Client: The target is a eumetazoan protein-disulfide reductase, or possibly one domain of it: MVVELIKGKKFLTQKGEQIAAEKVLKDHKIICFYFSAHWCPPCRGFTPVLKDFYQEVGNEGDIAIIFVSSDRDEEQCKSYFNEHGDYLCLPYAERALKQKLSEKFEVKGIPTLVVCRSDGKLVTKQGRAEVMSKEPRALKREWLS

The starting design is an antibody Fv: VH: EVQLVESGGGLVQPKGSLKLSCAASGFKFDIFDMNWVRQAPGKGLEWVARIRNKKYNYVTYYADSVKDRFTISRDDSQSMLYLQMNNLKTEDTAMYYCVRHIPRYWGQGTSVTVSS VL: DIQMTQSPASLSASVGETVTITCRASGNVLILVAWFQQKQGKSPQLLVYNAKTLRDGVPSRFSGSGSGTQYSLKINSLQPEDFGSYYCQHYFSAPYTFGGGTKLEIK

Co-folded model of the target and the binder:
């Protein structure tokens, strides 16, 4: 279960503040893992779309997004994250957890958006396609149903 | 319930100045980048300017046709977007629209006529 | 700067026909493209954004597609209310240029 993989881990805000994974799971109904990197042109196209999605629905506190970087170093990860929505980032040092998450969700390429319930139930591995094709509020309703 | 309401348009002589306003409501204005777009009578749409939010230090971008004459600005506490237009030319005659970036929400526009 | 070349500049079609309007970007705009409809004397209305996301309230006979430098708006089963002008726009990088427009007239 993804809940066990992230147990005891911390995520970073845009300001670099740490938030415990357990608090993120407690405070949200939907947890998304966004696999991405700045060197990837499709990722640079999708990140603004995901940011727009989050700006429309993220203020309500139901959805957390965790950026999981495949950038080549921490400086590139931080620079790229600056253009993301006001959501969370897996600390770059967590390379082992990134690998475990990629294996668990069978991530074959980037960008990939995996959507889970906070109890660990998978909602969809096709979150990118869904965000690209549906209005934010309609999609949030589908993910919560 | 997102609303963008432009005002401040009117008739002005060449080389004159005008300041447009856009009142925003129904969304958290301070987290969005904002744009001005214009359309001259009988012509197509032309992007004019963009201002980023506070996170990106309010960085601005301008079309070449208005650079150094127009200044985009914002007041996040009042949810207002502005366009200061100086040294106006007859080709600046247009309907001016306030537009949220990404461009899902547009105002109804305010008309500017520059004529001698 | 990225230019949007929209074609055709004008188009006549009959009710019930399917039409396609295209935009070519002079550089990769990474699906950050919108399509607008504008009726005579009215403000532009968003139809499609992010290349293929249909705005709420827009009839399903409209669809957007494309990637990279090539983008299209398709209107299936054309209706009398669909005539007017159509514009594409990219919002990848400044300047956020529009296509030159397509005037769609009903035969």
């Amino acid at each position: 279960m993804v809940v066990e993989l992230i147990k005891g881990k911390k995520f970073l805000t845009q300001k670099g503040e740490q938030i415990a994974a357990e608090k993120v799971l407690k405070d949200h109904k939907i947890i998304c893992f966004y696999f991405s990197a700045h060197w990837c042109p499709p990722c640079r196209g999708f990140t603004p779309v995901l940011k727009d999605f989050y700006q429309e629905v993220g203020n309500e506190g139901d959805i957390a997004i965790i950026f999981v970087s495949s950038d080549r170093d921490e400086e590139q990860c931080k620079s790229y994250f600056n253009e993301h929505g006001d959501y969370l980032c897996l600390p770059y040092a967590e390379r082992a957890l990134k690998q475990k998450l990629s294996e668990k969700f069978e991530v074959k390429g980037i960008p990939t958006l995996v959507v889970c319930r906070s109890d660990g139930k998978l909602v969809t591995k096709q979150g990118r396609a869904e965000v690209m094709s549906k209005e934010p509020r309609a999609l949030k309703r589908e993910w919560l149903s | 319930e997102v609303q963008l309401v432009e005002s401040g348009g009117g008739l002005v002589q060449p080389k004159g100045s005008l300041k447009l306003s856009c009142a925003a409501s129904g969304f958290k204005f301070d987290i969005f980048d904002m744009n001005w777009v214009r359309q001259a009578p009988g012509k197509g749409l032309e992007w004019v300017a963009r201002i980023r939010n506070k996170k990106y230090n309010y960085v601005t971008y301008y079309a070449d046709s208005v650079k150094d004459r127009f200044t985009i600005s914002r007041d996040d506490s009042q949810s207002m977007l502005y366009l200061q237009m100086n040294n106006l030319k007859t080709e600046d005659t247009a309907m001016y629209y306030c537009v949220r970036h990404i461009p899902r929400y547009w105002g109804q526009g305010t008309s500017v006529t520059v004529s001698s | 700067d990225i230019q949007m070349t929209q074609s055709p500049a004008s188009l006549s079609a009959s009710v019930g026909e399917t039409v396609t309007i295209t935009c070519r970007a002079s550089g990769n705009v990474l699906i950050l493209v919108a399509w607008f409809q504008q009726k005579q004397g009215k403000s532009p209305q968003l139809l499609v954004y992010n290349a293929k996301t249909l705005r709420d309230g827009v009839p399903s006979r409209f669809s957007g597609s494309g990637s990279g430098t090539q983008y299209s708006l398709k209107i299936n089963s054309l209706q009398p209310e669909d005539f007017g002008s159509y514009y594409c726009q990219h919002y990848f990088s400044a300047p956020y240029t529009f296509g030159g427009g397509t005037k769609l007239e009903i035969k």

How does it sit?

Consultant: The structures and all effects on binding come from a prediction model's assessment of the interface, not from measurement. Numbering runs sequentially along each chain.

The site is mostly helical. Heavy R100 and R104 form salt bridges with the target's E56, and R104 also with D52. Heavy R52, K55 and Y56 gather around target Q14, K51 and N82 to H84, while heavy I31 and F32 rest on Q55. The light chain covers parts of the target's P41 to V49 stretch and runs alongside M132 to E135.

Client: What does L to M at position 54, in light CDR-L2, do?

Consultant: The candidate is predicted to bind about as well as the start, which stays the best design so far. Leucine only grazes target E135, and methionine only grazes S133 and E135, so little is at stake.

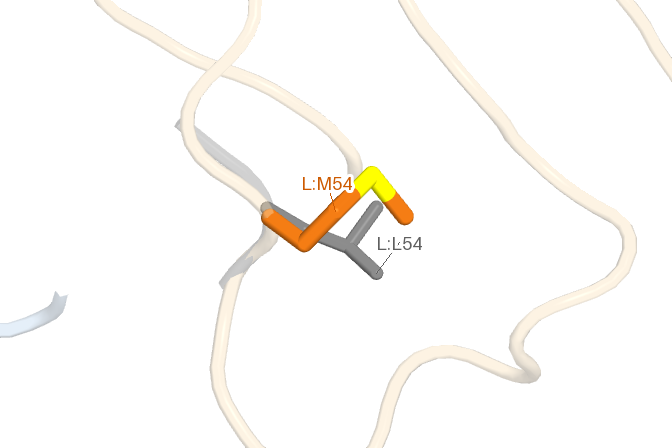
L to M at light position 54, with the old side chain gray and the new one orange; target residues, blue in these close-ups, are too distant to appear. In every panel, a dashed line is a polar contact in that particular model; the text goes by what most predictions agree on, which may be fewer bonds.

Client: And Y to D at position 56, in heavy CDR-H2?

Consultant: That is predicted to bind worse. The tyrosine hydrogen-bonds to target K51 and the N82 backbone, and lies against N82 and E83. Aspartate offers only a salt bridge with K51, and heavy K55 loses its hydrogen bond to Q14. One charge pair apparently cannot replace the ring's reach and packing.

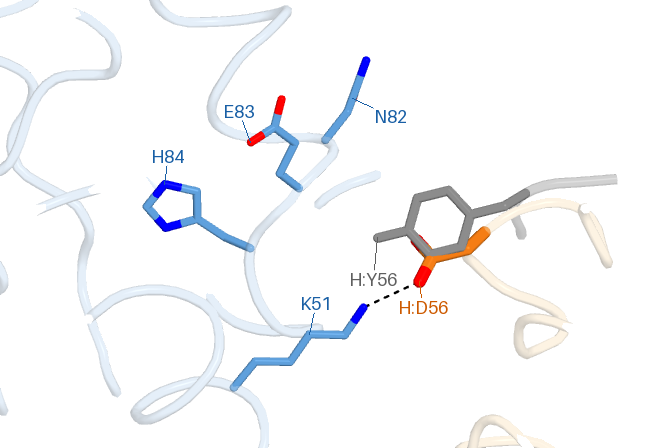
Y to D at heavy position 56, with target K51, N82, E83 and H84.

Client: What about two light substitutions, T to A at position 53 and F to Y at position 92?

Consultant: The pair is predicted to bind better and becomes the best design so far. Light T53 hydrogen-bonds to the target's M132 backbone and touches S133 and K134, whereas alanine keeps only S133. Neither residue at light 92, in CDR-L3, makes steady contact. Heavy R104 also lets go of E56, and light Y49 loses a hydrogen bond to E135. These losses do not explain the gain, and neither substitution can be credited alone.

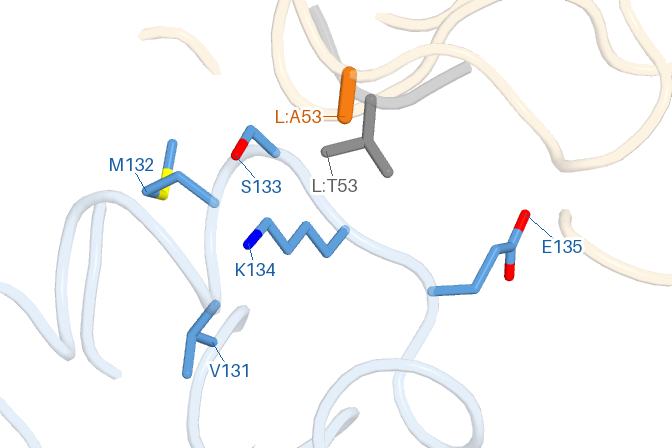
T to A at light position 53, with target V131 through E135.

Client: How does D to E at position 33, in heavy CDR-H1, fare?

Consultant: Predicted binding is better, so this substitution is carried forward too. Aspartate has no steady target contact, while glutamate just reaches K51. The extra methylene plausibly brings the negative charge closer to that lysine.

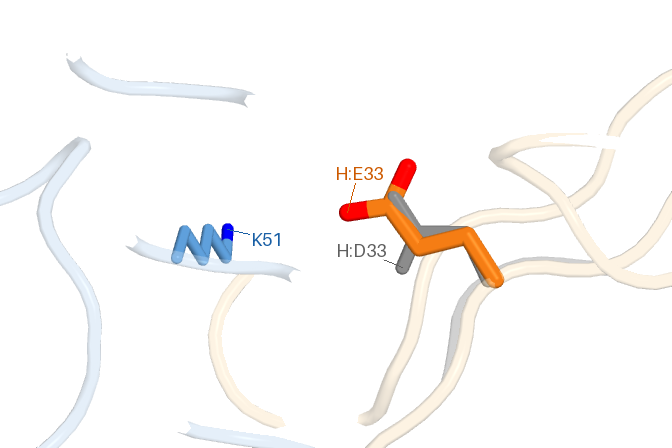
D to E at heavy position 33, with target K51.

Client: What happens with N to T at position 50, in light CDR-L2?

Consultant: This candidate is predicted to bind worse. In the best design so far, light N50 sits against target V49 and M132 and hydrogen-bonds to the M132 backbone. Threonine keeps the packing but not the bond, perhaps because its hydroxyl cannot reach as far as the amide.

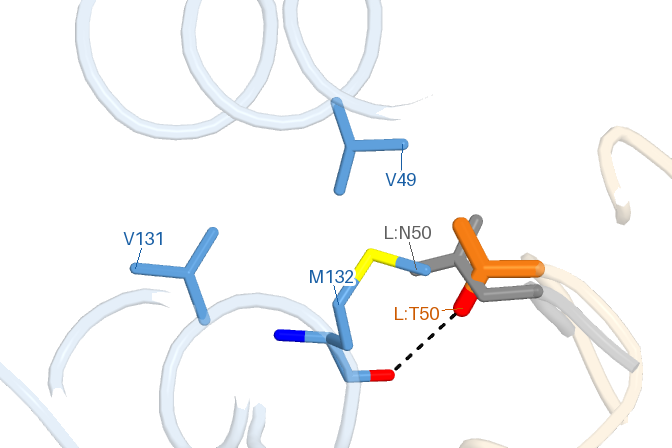
N to T at light position 50, with target V49, V131 and M132.

Client: And D to G at position 56 of the same loop?

Consultant: Predicted binding hardly moves, and aspartate stays. Light D56 hydrogen-bonds to target E135 through its own backbone, and its side chain touches that glutamate despite the like charge. Glycine keeps the bond while shedding both packing and repulsion, which may offset each other.

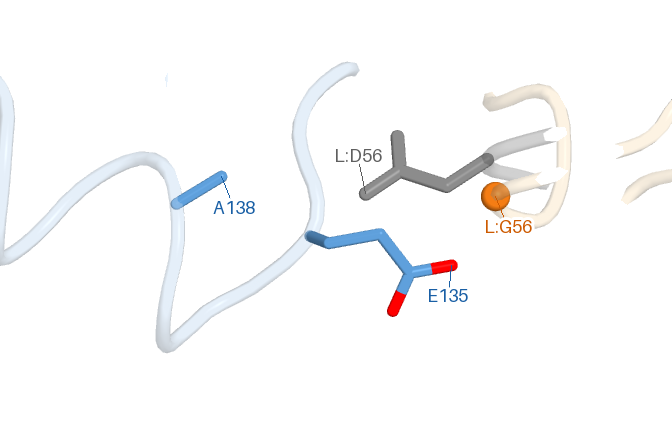
D to G at light position 56, with target E135 and A138.

Client: What about I to N at position 102, in heavy CDR-H3?

Consultant: It is predicted to bind about the same and is not kept. Both side chains rest against target D52, so a hydrophobic one seems unnecessary. Light N50's hydrogen bond to M132 and a contact between heavy K28 and target N59 disappear without evident cost.

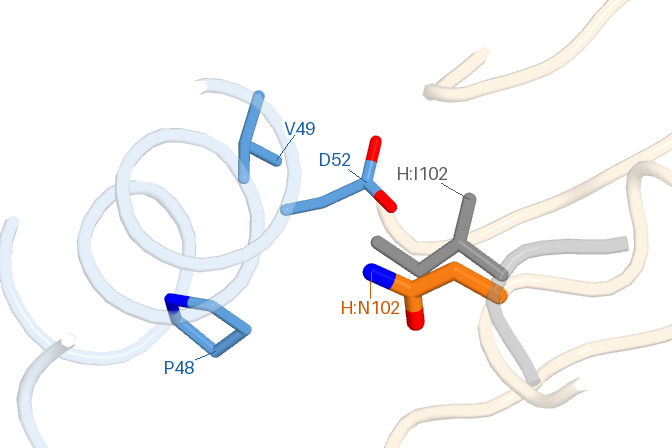
I to N at heavy position 102, with target P48, V49 and D52.

Client: How about K to Y at position 55, in heavy CDR-H2?

Consultant: The prediction is far worse binding. The lysine hydrogen-bonds to target Q14 and the backbones of N82 and H84, a job suited to a flexible side chain ending in an ammonium group. Tyrosine engages only Q14. Light N50 also loses M132 and light L32 loses G45, suggesting that the whole Fv shifts.

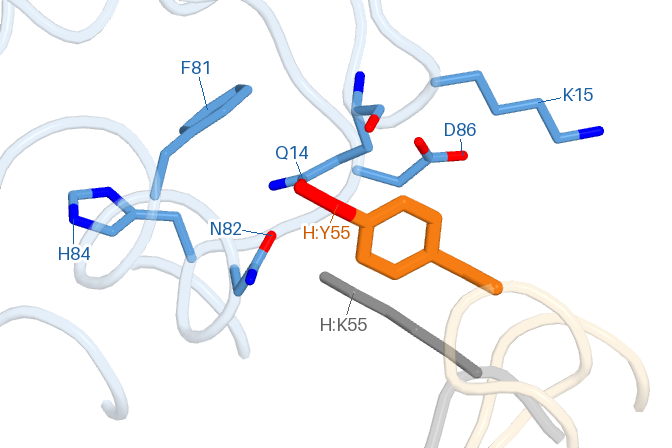
K to Y at heavy position 55, with target residues including Q14, N82 and H84.

Client: And R to Y at position 104, in heavy CDR-H3?

Consultant: This one is predicted to bind far worse. In the best design so far, the arginine forms salt bridges with target D52 and E135 and leans on P136. With tyrosine, the model cannot place the complex reliably, so new contacts cannot be read. Losing a positive charge between two carboxylates is a likely cause.

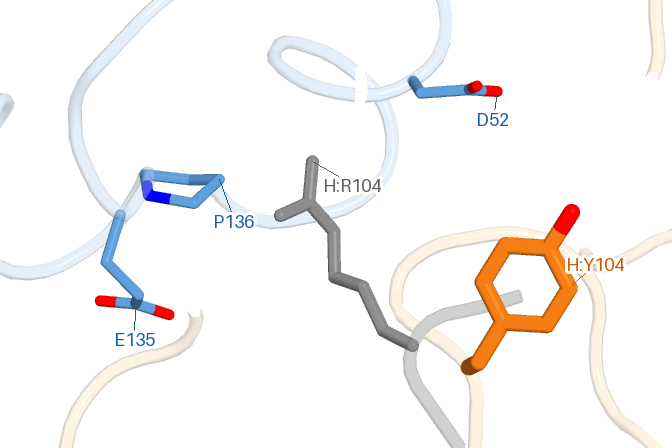
R to Y at heavy position 104, with target D52, E135 and P136.

Client: What about R to N at heavy position 104 with Y to K at light position 49, in the framework?

Consultant: Together they are predicted to bind worse. Asparagine makes no lasting target contact in place of the arginine's salt bridges. Light Y49 lies against target E135, but lysine merely brushes E135 and P136. Light R55's salt bridge with E135 and light N50's hydrogen bond also go. The blame cannot be divided, though the result fits a need for arginine at heavy 104.

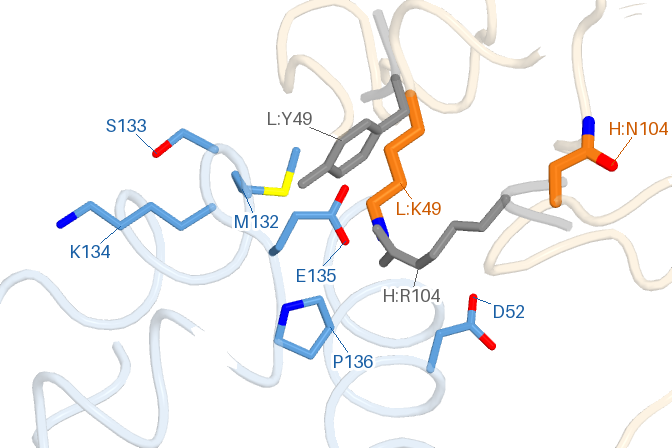
Y to K at light position 49 and R to N at heavy position 104, with target residues including D52, E135 and P136.

Client: And K to Q at heavy position 55 with A to T at light position 53?

Consultant: Far worse binding is predicted. Glutamine still touches target Q14 but, of the lysine's hydrogen bonds, keeps only the one to the H84 backbone. The restored threonine bonds to the M132 backbone while light N50 loses that partner, so the two may compete. Heavy R104 regains E56, and light R55 loses E135. Either substitution could contribute.

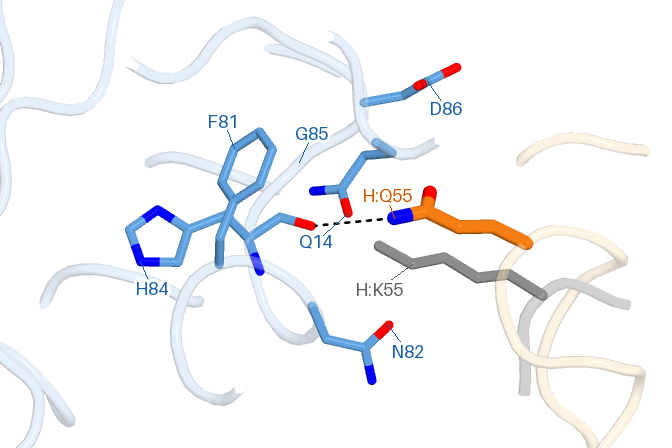
K to Q at heavy position 55, with target residues including Q14, N82 and H84.

Client: What does N to L at light position 50 give?

Consultant: A candidate predicted to bind far worse, with no trustworthy placement on the target. Leucine might seem suited to target V49 and M132, but its side chain cannot hydrogen-bond as asparagine's does. Since that bond is lost harmlessly in the heavy N102 candidate, shape probably matters as well.

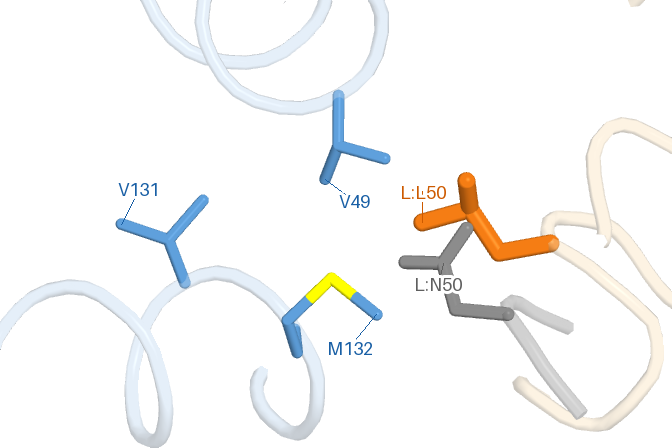
N to L at light position 50, with target V49, V131 and M132.

Client: And I to V at position 31, in light CDR-L1?

Consultant: Valine is predicted to bind better, making this the best design so far. Isoleucine presses on target M132, whereas valine, one carbon smaller, scarcely meets it. Relief of crowding is possible, but the contacts alone do not account for the gain.

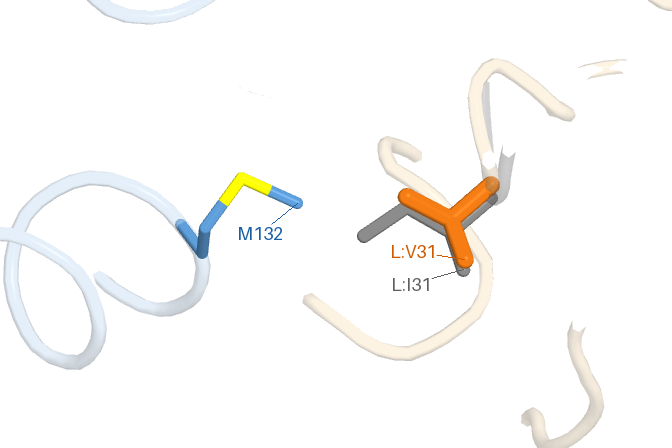
I to V at light position 31, with target M132.

Client: How does D to N at light position 56 do?

Consultant: Predicted binding is essentially unchanged, so it is not adopted. Asparagine keeps the backbone hydrogen bond and packing with target E135 and removes the like charge, while heavy R104 gains a salt bridge with E56. The repulsion seems to cost little.

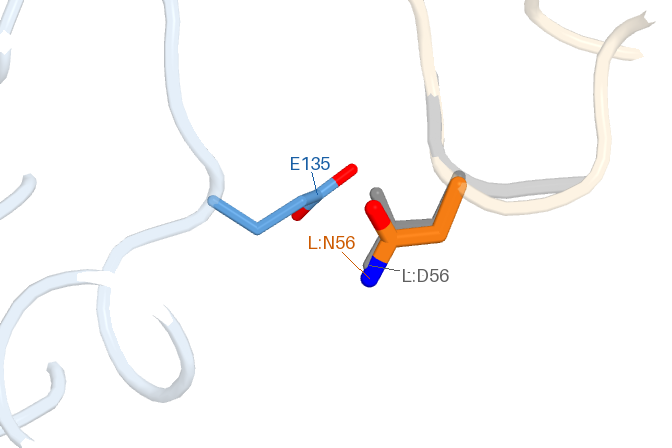
D to N at light position 56, with target E135.

Client: And D to S at that position?

Consultant: Serine is also predicted to bind about the same, and aspartate remains. Its contacts match asparagine's, including the extra salt bridge from heavy R104. Every residue tried here keeps the backbone bond to target E135, which may explain the tolerance.

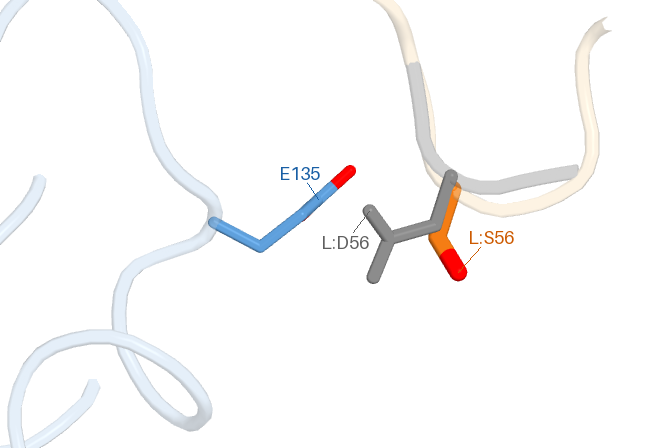
D to S at light position 56, with target E135.

Client: What about R to A at position 100, in heavy CDR-H3, with N to Y at light position 50?

Consultant: The combination is predicted to bind far worse. Alanine gives up the salt bridge with target E56. Tyrosine keeps the packing on V49 and M132 but hydrogen-bonds to D52 instead of the M132 backbone. The heavy chain's contacts rearrange too: E33 trades a salt bridge with target K51 for a hydrogen bond to Q55, and K55 leaves Q14 for D86. Neither substitution's share can be isolated.

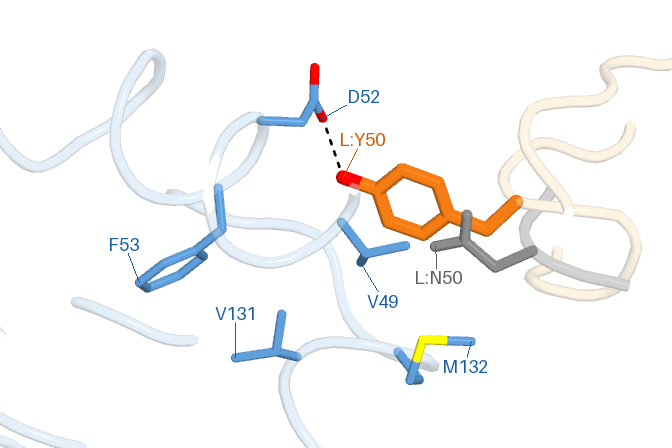
N to Y at light position 50, with target residues including V49, D52 and M132.

Client: Which design is best overall?

Consultant: The one with D to E at heavy position 33 and, on the light chain, I to V at position 31, T to A at position 53 and F to Y at position 92. It is predicted to bind far better than the start, with a confidently modelled interface. Its sequence is: VH: EVQLVESGGGLVQPKGSLKLSCAASGFKFDIFEMNWVRQAPGKGLEWVARIRNKKYNYVTYYADSVKDRFTISRDDSQSMLYLQMNNLKTEDTAMYYCVRHIPRYWGQGTSVTVSS VL: DIQMTQSPASLSASVGETVTITCRASGNVLVLVAWFQQKQGKSPQLLVYNAKALRDGVPSRFSGSGSGTQYSLKINSLQPEDFGSYYCQHYYSAPYTFGGGTKLEIK

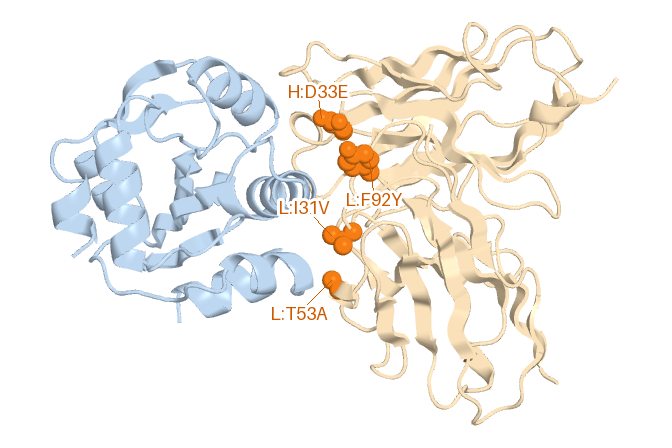
The final complex, with the target pale blue, the binder pale orange and side chains that differ from the start as orange spheres.

Client: So what does this target want from a binder?

Consultant: The predictions favor positive charge facing its acidic residues: heavy R104 at D52, light R55 at E135 and heavy R100 at E56, although the last two are not tested alone. They favor lysine at heavy 55 for the hydrogen bonds around target Q14, N82 and H84, tyrosine at heavy 56 beside K51 and E83, and glutamate at heavy 33, long enough to pair with K51.

Around target M132, they favor a compact amide at light 50 and valine over isoleucine at light 31. Alanine at light 53 is supported only alongside tyrosine at light 92. Light 54, light 56 and heavy 102 tolerate the substitutions tried. The changes to avoid are replacing heavy K55 or R104 with uncharged residues, swapping the heavy Y56 ring for a short acid, and putting threonine or a bulky hydrophobic side chain at light 50.